# Nanobody substitutions against a UPF0102 protein

The target was UPF0102 protein BECKTC1821D_GA0114238_101334 from an unclassified *Candidatus* Kentron, possibly a single domain of it.

Target sequence: MPPGERGARAERAAEDYLRGKGMKTLARNHRCKFGEIDLILGENASDGSITIIFVEVRFRGNPRFGTGAESVDYRKRQRIIMAARHYLQQNPTLRDKPCRFDIVSISPRRKNGNDDICWIPAAFEA

Starting nanobody: QVQLQESGGGLVQAGGSLRLSCAAAGRTSSLEFMGWFRQAPGKEREFVGTMLWSDGNTYYADSVKGRFIISRDNAKNTVYLQMNSLKPEDTAVYYCAARERGALSFGRYDYWGQGTQVTVSS

Computed backbone of the complex, before any changes:
């Protein structure tokens, strides 16, 4: 499978997984001059309030070296943070909502079966 | 208003185990996540693992998965980090961190402990 198709497939799998957790998709592949975010979702609390969840999706082509790659490096984190600020600037009704940054890593299973999904909520901060 | 206090750090040989504790005091009823970060010398602070407070589910960085276990004692408002099969690369200051549901802090953890040193000798 070509790398670009693996990335798009991983993003869909992460989205489906997070929607299964009760989240709703707000945006896909939000970009600005200095960064991008793979997925943006909303999660409703019982009081009707919403938390905005900015998600970086990672695809693991080599599970033997699974360390470090889930630690999104400083430059990548800064690009995600800049894109998140841009998204909120363009969506002012969401600016005053709580938000967090999650990572979803997708690894191919070594045996036939579904990909391994590793969700790390609140994985880094701005 | 939550205060966090870590304990349990120290010096341990590679392959050994250590258990860190983080006691939370103050108004803890609205915690969303409580977990652990670490910072090695010359490196940025990195995520270790966290617990989603509502259901107790735990989530880990790949570098520690299978070796580190987060648990809690609700009666004491305390989260633990059991660190097994320690490696020299685990040497760091370990910080307890907590986040309130609904906080308007742009994705930050709202409360941090002072940190506890873990040193793993080869």
């Amino acid at each position: 499978m070509p790398p670009g198709e693996r990335g798009a497939r991983a993003e869909r799998a992460a989205e489906d997984y997070l929607r299964g957790k009760g989240m709703k998709t707000l945006a896909r592949n939000h970009r600005c001059k200095f960064g991008e975010i793979d997925l943006i979702l909303g999660e409703n609390a019982s009081d009707g309030s919403i938390t905005i969840i900015f998600v970086e999706v990672r695809f693991r082509g080599n599970p033997r070296f699974g360390t470090g790659a889930e630690s999104v490096d400083y430059r990548k984190r800064q690009r995600i943070i800049m894109a998140a600020r841009h998204y909120l600037q363009q969506n002012p009704t969401l600016r005053d909502k709580p938000c967090r940054f999650d990572i979803v890593s997708i690894s191919p299973r070594r045996k036939n079966g579904n990909d391994d999904i590793c969700w790390i909520p609140a994985a880094f901060e701005a | 208003q939550v205060q966090l206090q870590e304990s349990g750090g120290g010096l341990v040989q590679a392959g050994g185990s250590l258990r860190l504790s983080c006691a939370a005091a103050g108004r803890t009823s609205s915690l969303e996540f409580m977990g652990w970060f670490r910072q090695a010398p010359g490196k940025e602070r990195e995520f270790v693992g966290t617990m989603l407070w509502s259901d107790g589910n735990t989530y880990y960085a790949d570098s520690v998965k299978g070796r580190f276990i987060i648990s809690r004692d609700n009666a004491k408002n305390t989260v633990y980090l059991q660190m097994n099969s320690l490696k020299p690369e685990d040497t760091a200051v370990y910080y307890c961190a907590a986040r309130e549901r609904g906080a308007l802090s742009f994705g930050r953890y709202d409360y941090w402990g002072q940190g506890t040193q873990v040193t793993v000798s080869s």

Numbering is sequential along each chain and follows no antibody scheme. All structures and effects on binding were computed, not measured.

The site combined a helical face (target I81, A84, R85 and L88), a strand (C99 to F101) and the C-terminal tail (P121 to A126). The nanobody's CDR3 reached all three, while CDR1, CDR2 and the framework also met the target in or near the tail. Each design was compared with its parent, the best sequence up to that point. Substitutions always refer to the binder.

## F33Y/L104F

The predicted effect of F33Y/L104F was strongly negative. In the parent, CDR1 residue F33 lay against target R100, P121 and A122, and CDR3 residue L104 against target K97 and P98. The added hydroxyl or the bulkier ring may have fitted poorly, but no reliable binding pose emerged to show which.

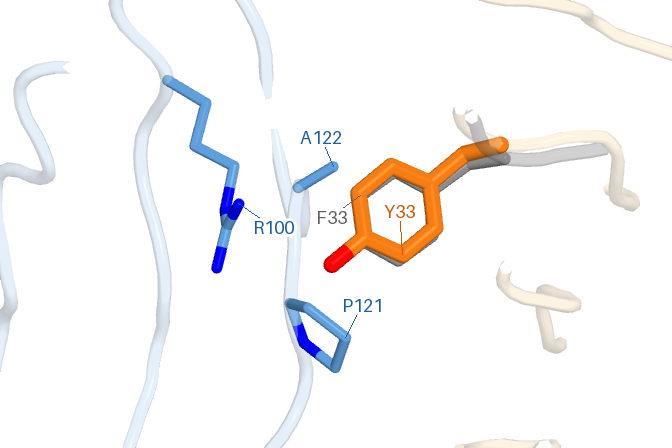
F33Y near target R100, P121 and A122, with the old side chain gray, the new one orange and target residues blue. Here and below, any dashes link polar atoms that lie close in one sampled model; the text counts only contacts that most of the models share.

## A103G/G107P

A103G/G107P underperformed badly in silico, leaving the binder's position uncertain. A103 had only grazed target P98, but G107 had formed a main-chain hydrogen bond with target C99. Proline lacks an amide hydrogen and restricts the backbone, which could have disrupted that pairing, although A103G may have contributed.

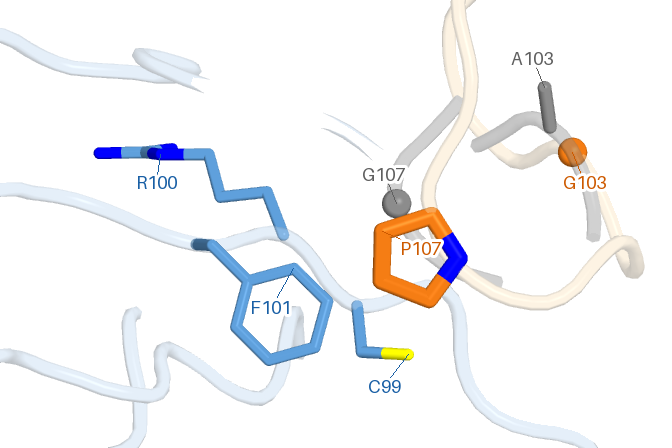
G107P and A103G with target C99, R100 and F101.

## A103S/R108L

A103S/R108L outperformed the parent in silico and was carried forward. R108 had rested on target E125, whereas L108 packed against target I81, F101, F124 and A126. Matching a nonpolar side chain to this hydrophobic patch is the likely explanation, though it was not tested separately from S103, which made no persistent contact.

Elsewhere, framework F37 gained contact with target E125, and framework E44 with target D73 and the Y74 backbone. Binder L104 lost target K97, F106 lost target A126, and Y109 gave up a hydrogen bond to target E125.

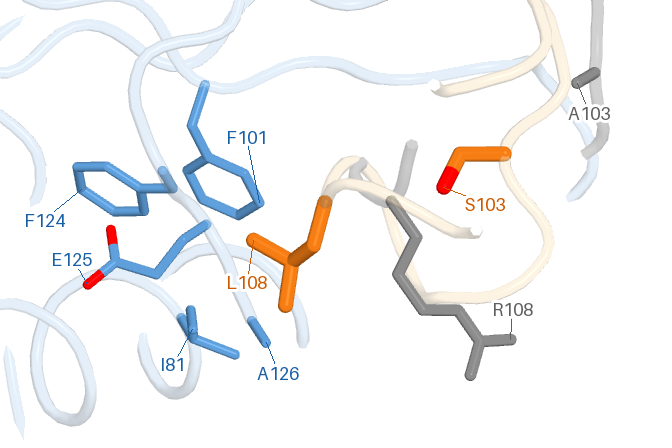
R108L and A103S with target I81, F101, F124, E125 and A126.

## R101D/G107E

With R101D/G107E, the predicted effect was large and negative, and no dependable complex formed. Binder R101 had no stable contact in this parent, while G107 sat lightly against the target's C99 to F101 strand. Glutamate may have crowded that strand, and the pair also made CDR3 considerably more acidic.

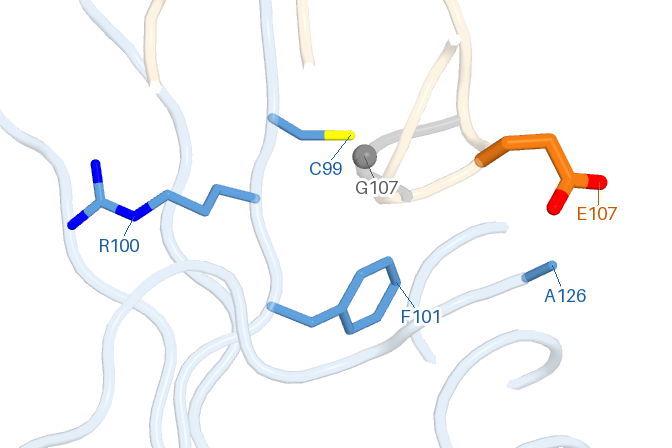
G107E laid onto the parent's pose, with target C99, R100, F101 and A126.

## F106W/Y109M

F106W/Y109M underperformed by a wide margin in silico and could not be placed with confidence. Binder F106 had filled a pocket formed by target I81, A84, R85, L88, C99 and F101. Y109 had packed against target A122 and hydrogen-bonded to the backbone of A122 and E125. Tryptophan may have been too large, and methionine offered neither ring nor hydroxyl.

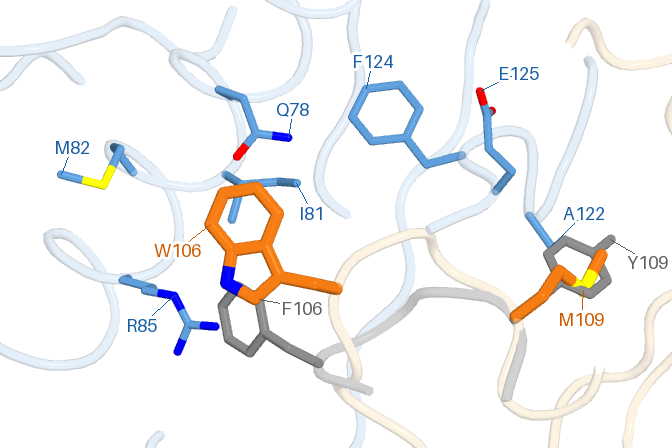
F106W and Y109M laid onto the parent's pose, with target I81, R85, A122 and E125 among the neighbours.

## R101D/D110S

R101D/D110S had a strongly negative predicted effect and gave no trustworthy pose. Neither CDR3 residue had held a steady contact with the target, so the contacts do not explain the result. Changed charge or loop shape might be responsible.

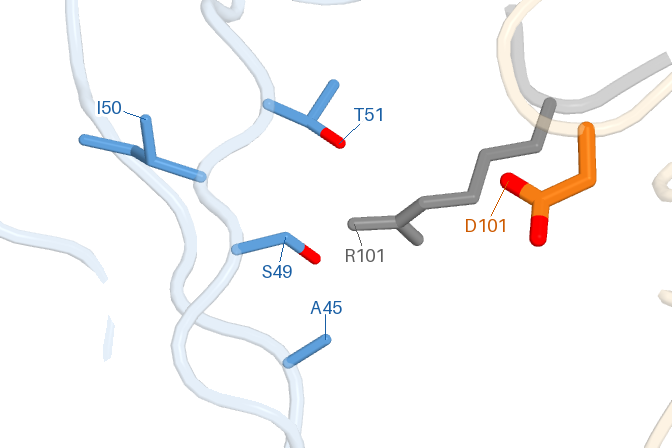
R101D laid onto the parent's pose, with target A45, S49, I50 and T51.

## R101P/L108R

In silico, R101P/L108R greatly underperformed the parent, with no settled binding mode. Restoring arginine at binder position 108 removed the leucine that had covered target I81, F101, F124 and A126. The starting design had docked with R108, however, so proline's constraint on the loop may also have mattered.

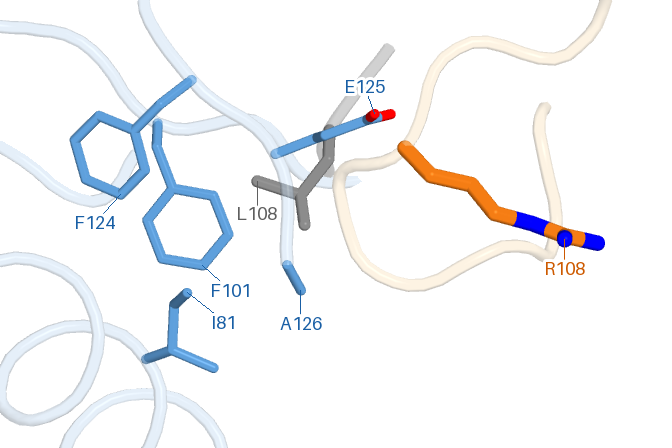
L108R with target I81, F101, F124, E125 and A126.

## T50Y/Y109A

The predicted effect of T50Y/Y109A was sharply negative, and the pose became unreliable. CDR2 residue T50 had only brushed target P121, where a tyrosine might not have had room. Alanine at 109 meanwhile removed the ring that had lain against target A122.

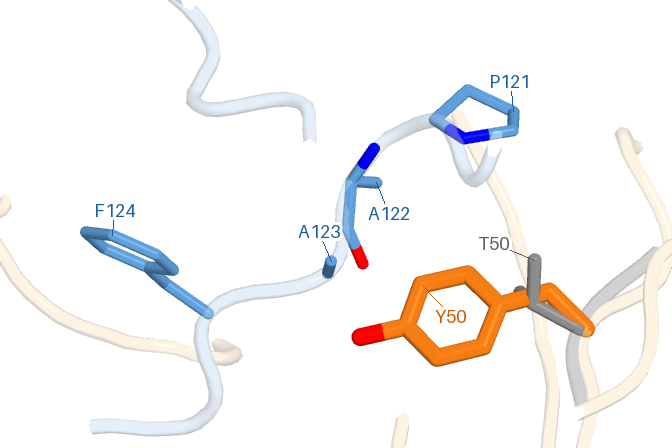
T50Y laid onto the parent's pose, with target P121, A122, A123 and F124.

## E32M/R101G

E32M/R101G heavily underperformed in silico, yielding no convincing complex. CDR1 residue E32, salt-bridged to target R100 at the start, made only slight contact with it in this parent. Binder R101 had no steady partner, so direct contacts explain little. Weaker charge attraction or a more flexible CDR3 are possible causes.

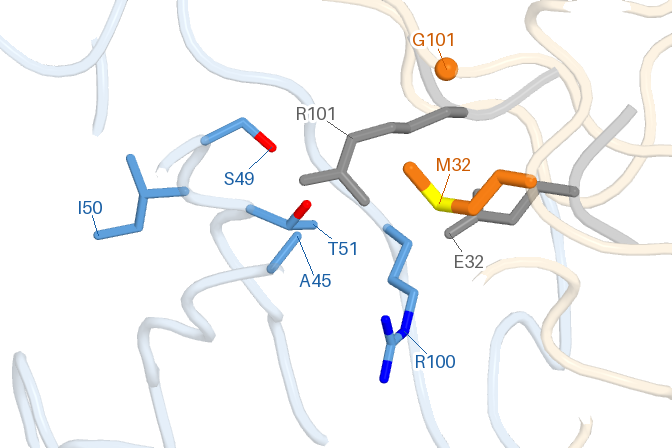
R101G and E32M with target A45, S49, I50, T51 and R100.

## F33Y/L108K

For F33Y/L108K, the predicted effect was again strongly negative, with no reliable pose. Lysine brought a charge to the position that had faced target I81, F101 and F124, which plausibly spoiled the hydrophobic packing. Tyrosine also altered the ring that had lain on target P121, so the causes could not be separated.

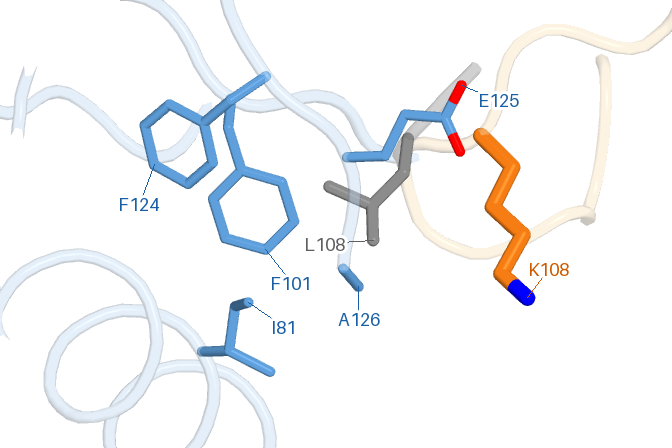
L108K with target I81, F101, F124, E125 and A126.

## R99T/Y109F

R99T/Y109F underperformed severely in silico and lacked a well-defined pose. Binder R99 had hydrogen-bonded to the backbone of target C99 and packed against target R100, a reach threonine probably could not match. Phenylalanine kept the ring at 109 but dropped the hydroxyl, the likely donor to the backbone of target A122.

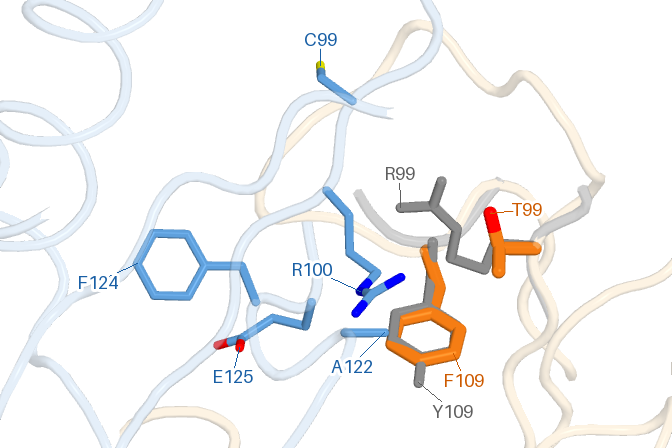
Y109F and R99T laid onto the parent's pose, with target C99, R100, A122, F124 and E125.

## G102S/L104R

The predicted effect of G102S/L104R was positive, and this design became the parent. Binder position 102 grazed target P98 before and after, and neither leucine nor arginine at 104 made a steady contact. The visible change was at binder R101, which now packed against target P98 and hydrogen-bonded to target S49 and T51. The gain may therefore have been indirect, with one or both substitutions favoring a loop shape that positioned R101.

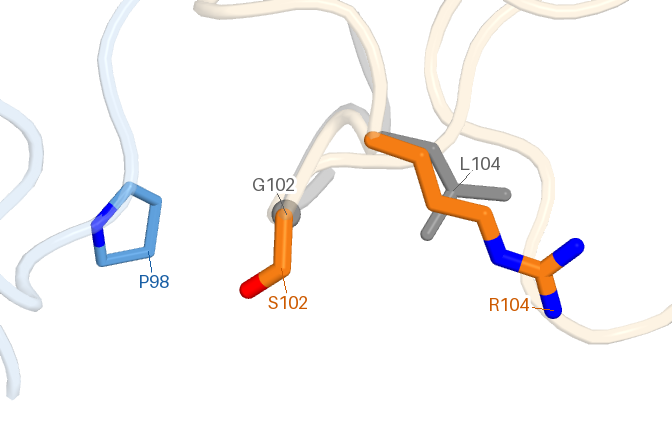
G102S and L104R with target P98.

## R101S/F106Y

R101S/F106Y markedly underperformed the new parent in silico. S101 lost the arginine's hydrogen bonds to target S49 and T51 and only skimmed target P98. Y106 lost the packing against the target helix, retaining faint contact with target C99 and F101. Serine was probably too short, and the largely nonpolar pocket may have been unable to accommodate a hydroxyl.

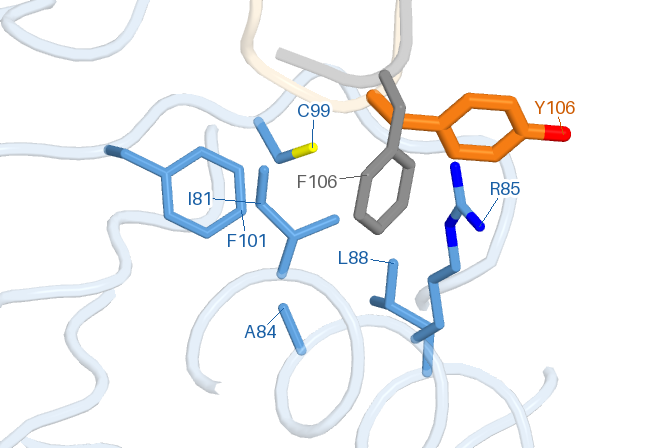
F106Y with target I81, A84, R85, L88, C99 and F101.

## R101E/S102G

A large negative effect was predicted for R101E/S102G, which had no credible pose. Glutamate could not donate arginine's hydrogen bonds to target S49 and T51, and may have been repelled by nearby target D47. Glycine also reversed a substitution carried in the parent.

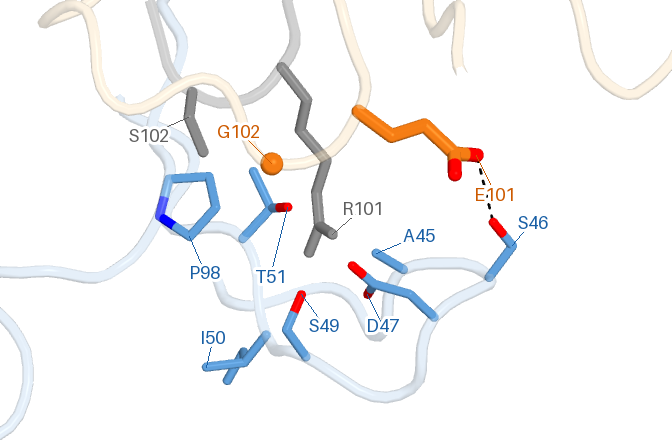
R101E and S102G with nearby target residues including D47, S49, T51 and P98.

## G107Y/Y109L

G107Y/Y109L substantially underperformed in silico, and its placement was uncertain. Tyrosine put a large ring where glycine had lain beside target C99, R100 and F101, probably crowding the strand. Leucine at 109 had no side-chain group able to hydrogen-bond to the backbone of target A122.

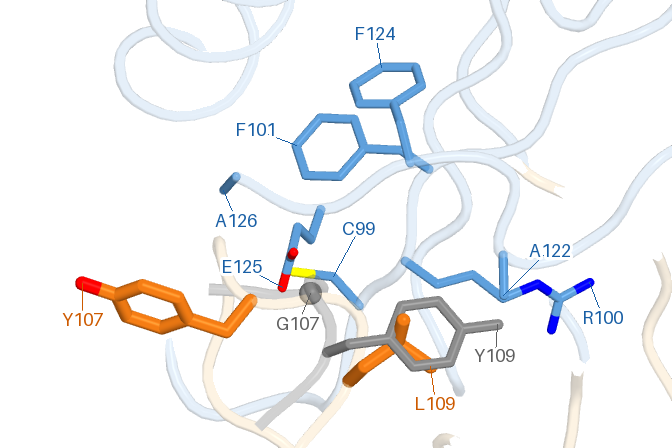
Y109L and G107Y with nearby target residues including C99, F101, A122 and E125.

## F33L/L108I

F33L/L108I produced a strongly negative predicted effect and no dependable pose, although both positions stayed hydrophobic. Leucine replaced the flat ring against target R100, P121 and A122, while isoleucine moved the branch closer to the backbone beside target I81, F101 and F124. Shape therefore seemed to matter at one or both positions.

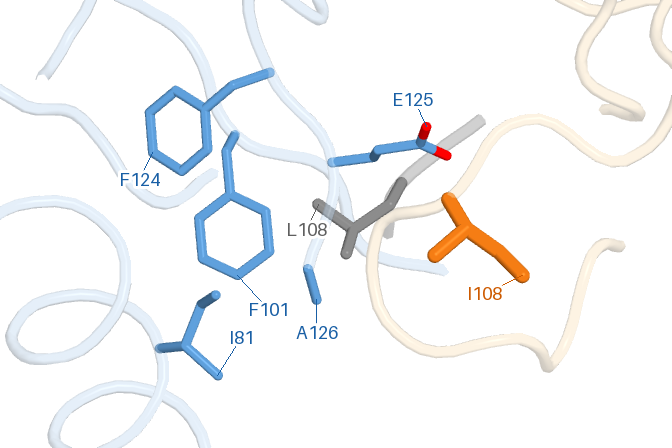
L108I with target I81, F101, F124, E125 and A126.

## R101P/S102G

R101P/S102G underperformed in silico, though less severely than R101E/S102G. The binder remained docked, but P101 only brushed target P98 and C99, and the hydrogen bonds to target S49 and T51 were gone. G102 still grazed target P98. Since both designs carried G102, proline appeared better tolerated than glutamate at 101.

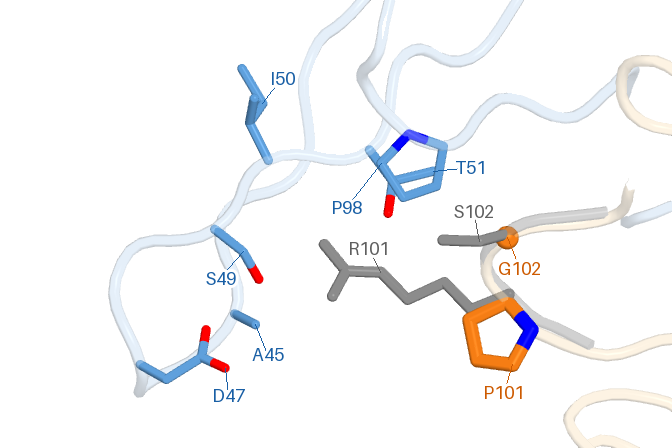
R101P and S102G with nearby target residues including S49, T51 and P98.

## F106W/Y109L

The predicted effect of F106W/Y109L was large and negative, with no reliable complex. As with F106W/Y109M, the design enlarged the ring that had packed against target L88, C99 and F101 while removing the tyrosine at target A122. Either change could have been responsible.

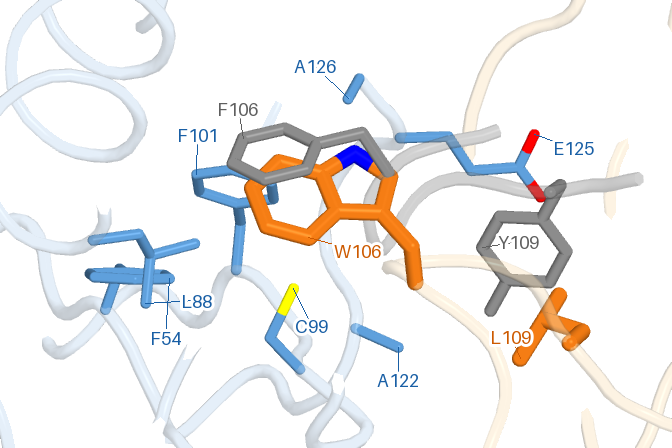
F106W and Y109L with nearby target residues including L88, C99, F101 and A122.

## The resulting design

The best design carried G102S/A103S/L104R/R108L, all in CDR3. It far outperformed the starting nanobody in silico, and its interface was predicted with confidence.

Final sequence: QVQLQESGGGLVQAGGSLRLSCAAAGRTSSLEFMGWFRQAPGKEREFVGTMLWSDGNTYYADSVKGRFIISRDNAKNTVYLQMNSLKPEDTAVYYCAARERSSRSFGLYDYWGQGTQVTVSS

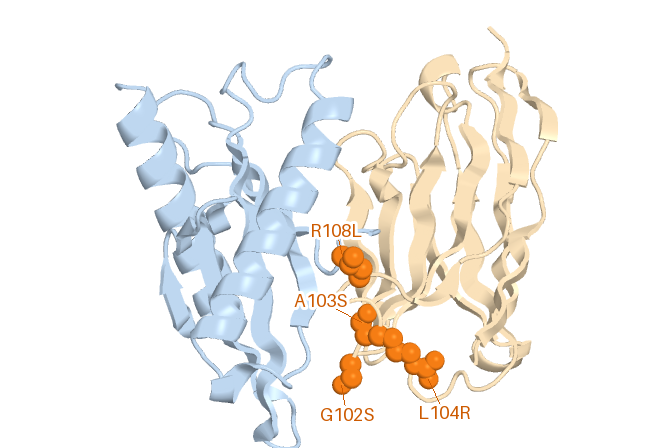
The final complex, with the target pale blue, the binder pale orange and side chains that differ from the start as orange spheres.

## What the target wants

The predictions favor two hydrophobic anchors in CDR3: F106 in the pocket between the target's I81 to L88 helix and its C99 to F101 strand, and L108 against target I81, F101, F124 and A126. Between them, they favor glycine at 107. The favored polar contacts come from binder R99 to the target C99 backbone, R101 to target S49 and T51, and Y109 to the backbone of target A122 and E125.

Outside CDR3, binder F33, F37, F47, Y59 and W112 supplied aromatic packing along the target's C-terminal stretch. Binder E44, R45 and D62 formed salt bridges with target R77, E125 and R60, respectively.

The predictions argue against larger or more polar rings at 106, charge at 108, acidic residues at 101, and replacing F33, G107 or Y109. Polar residues at 102 to 104 appeared acceptable. Because substitutions came in pairs, these position-by-position preferences remain inferences.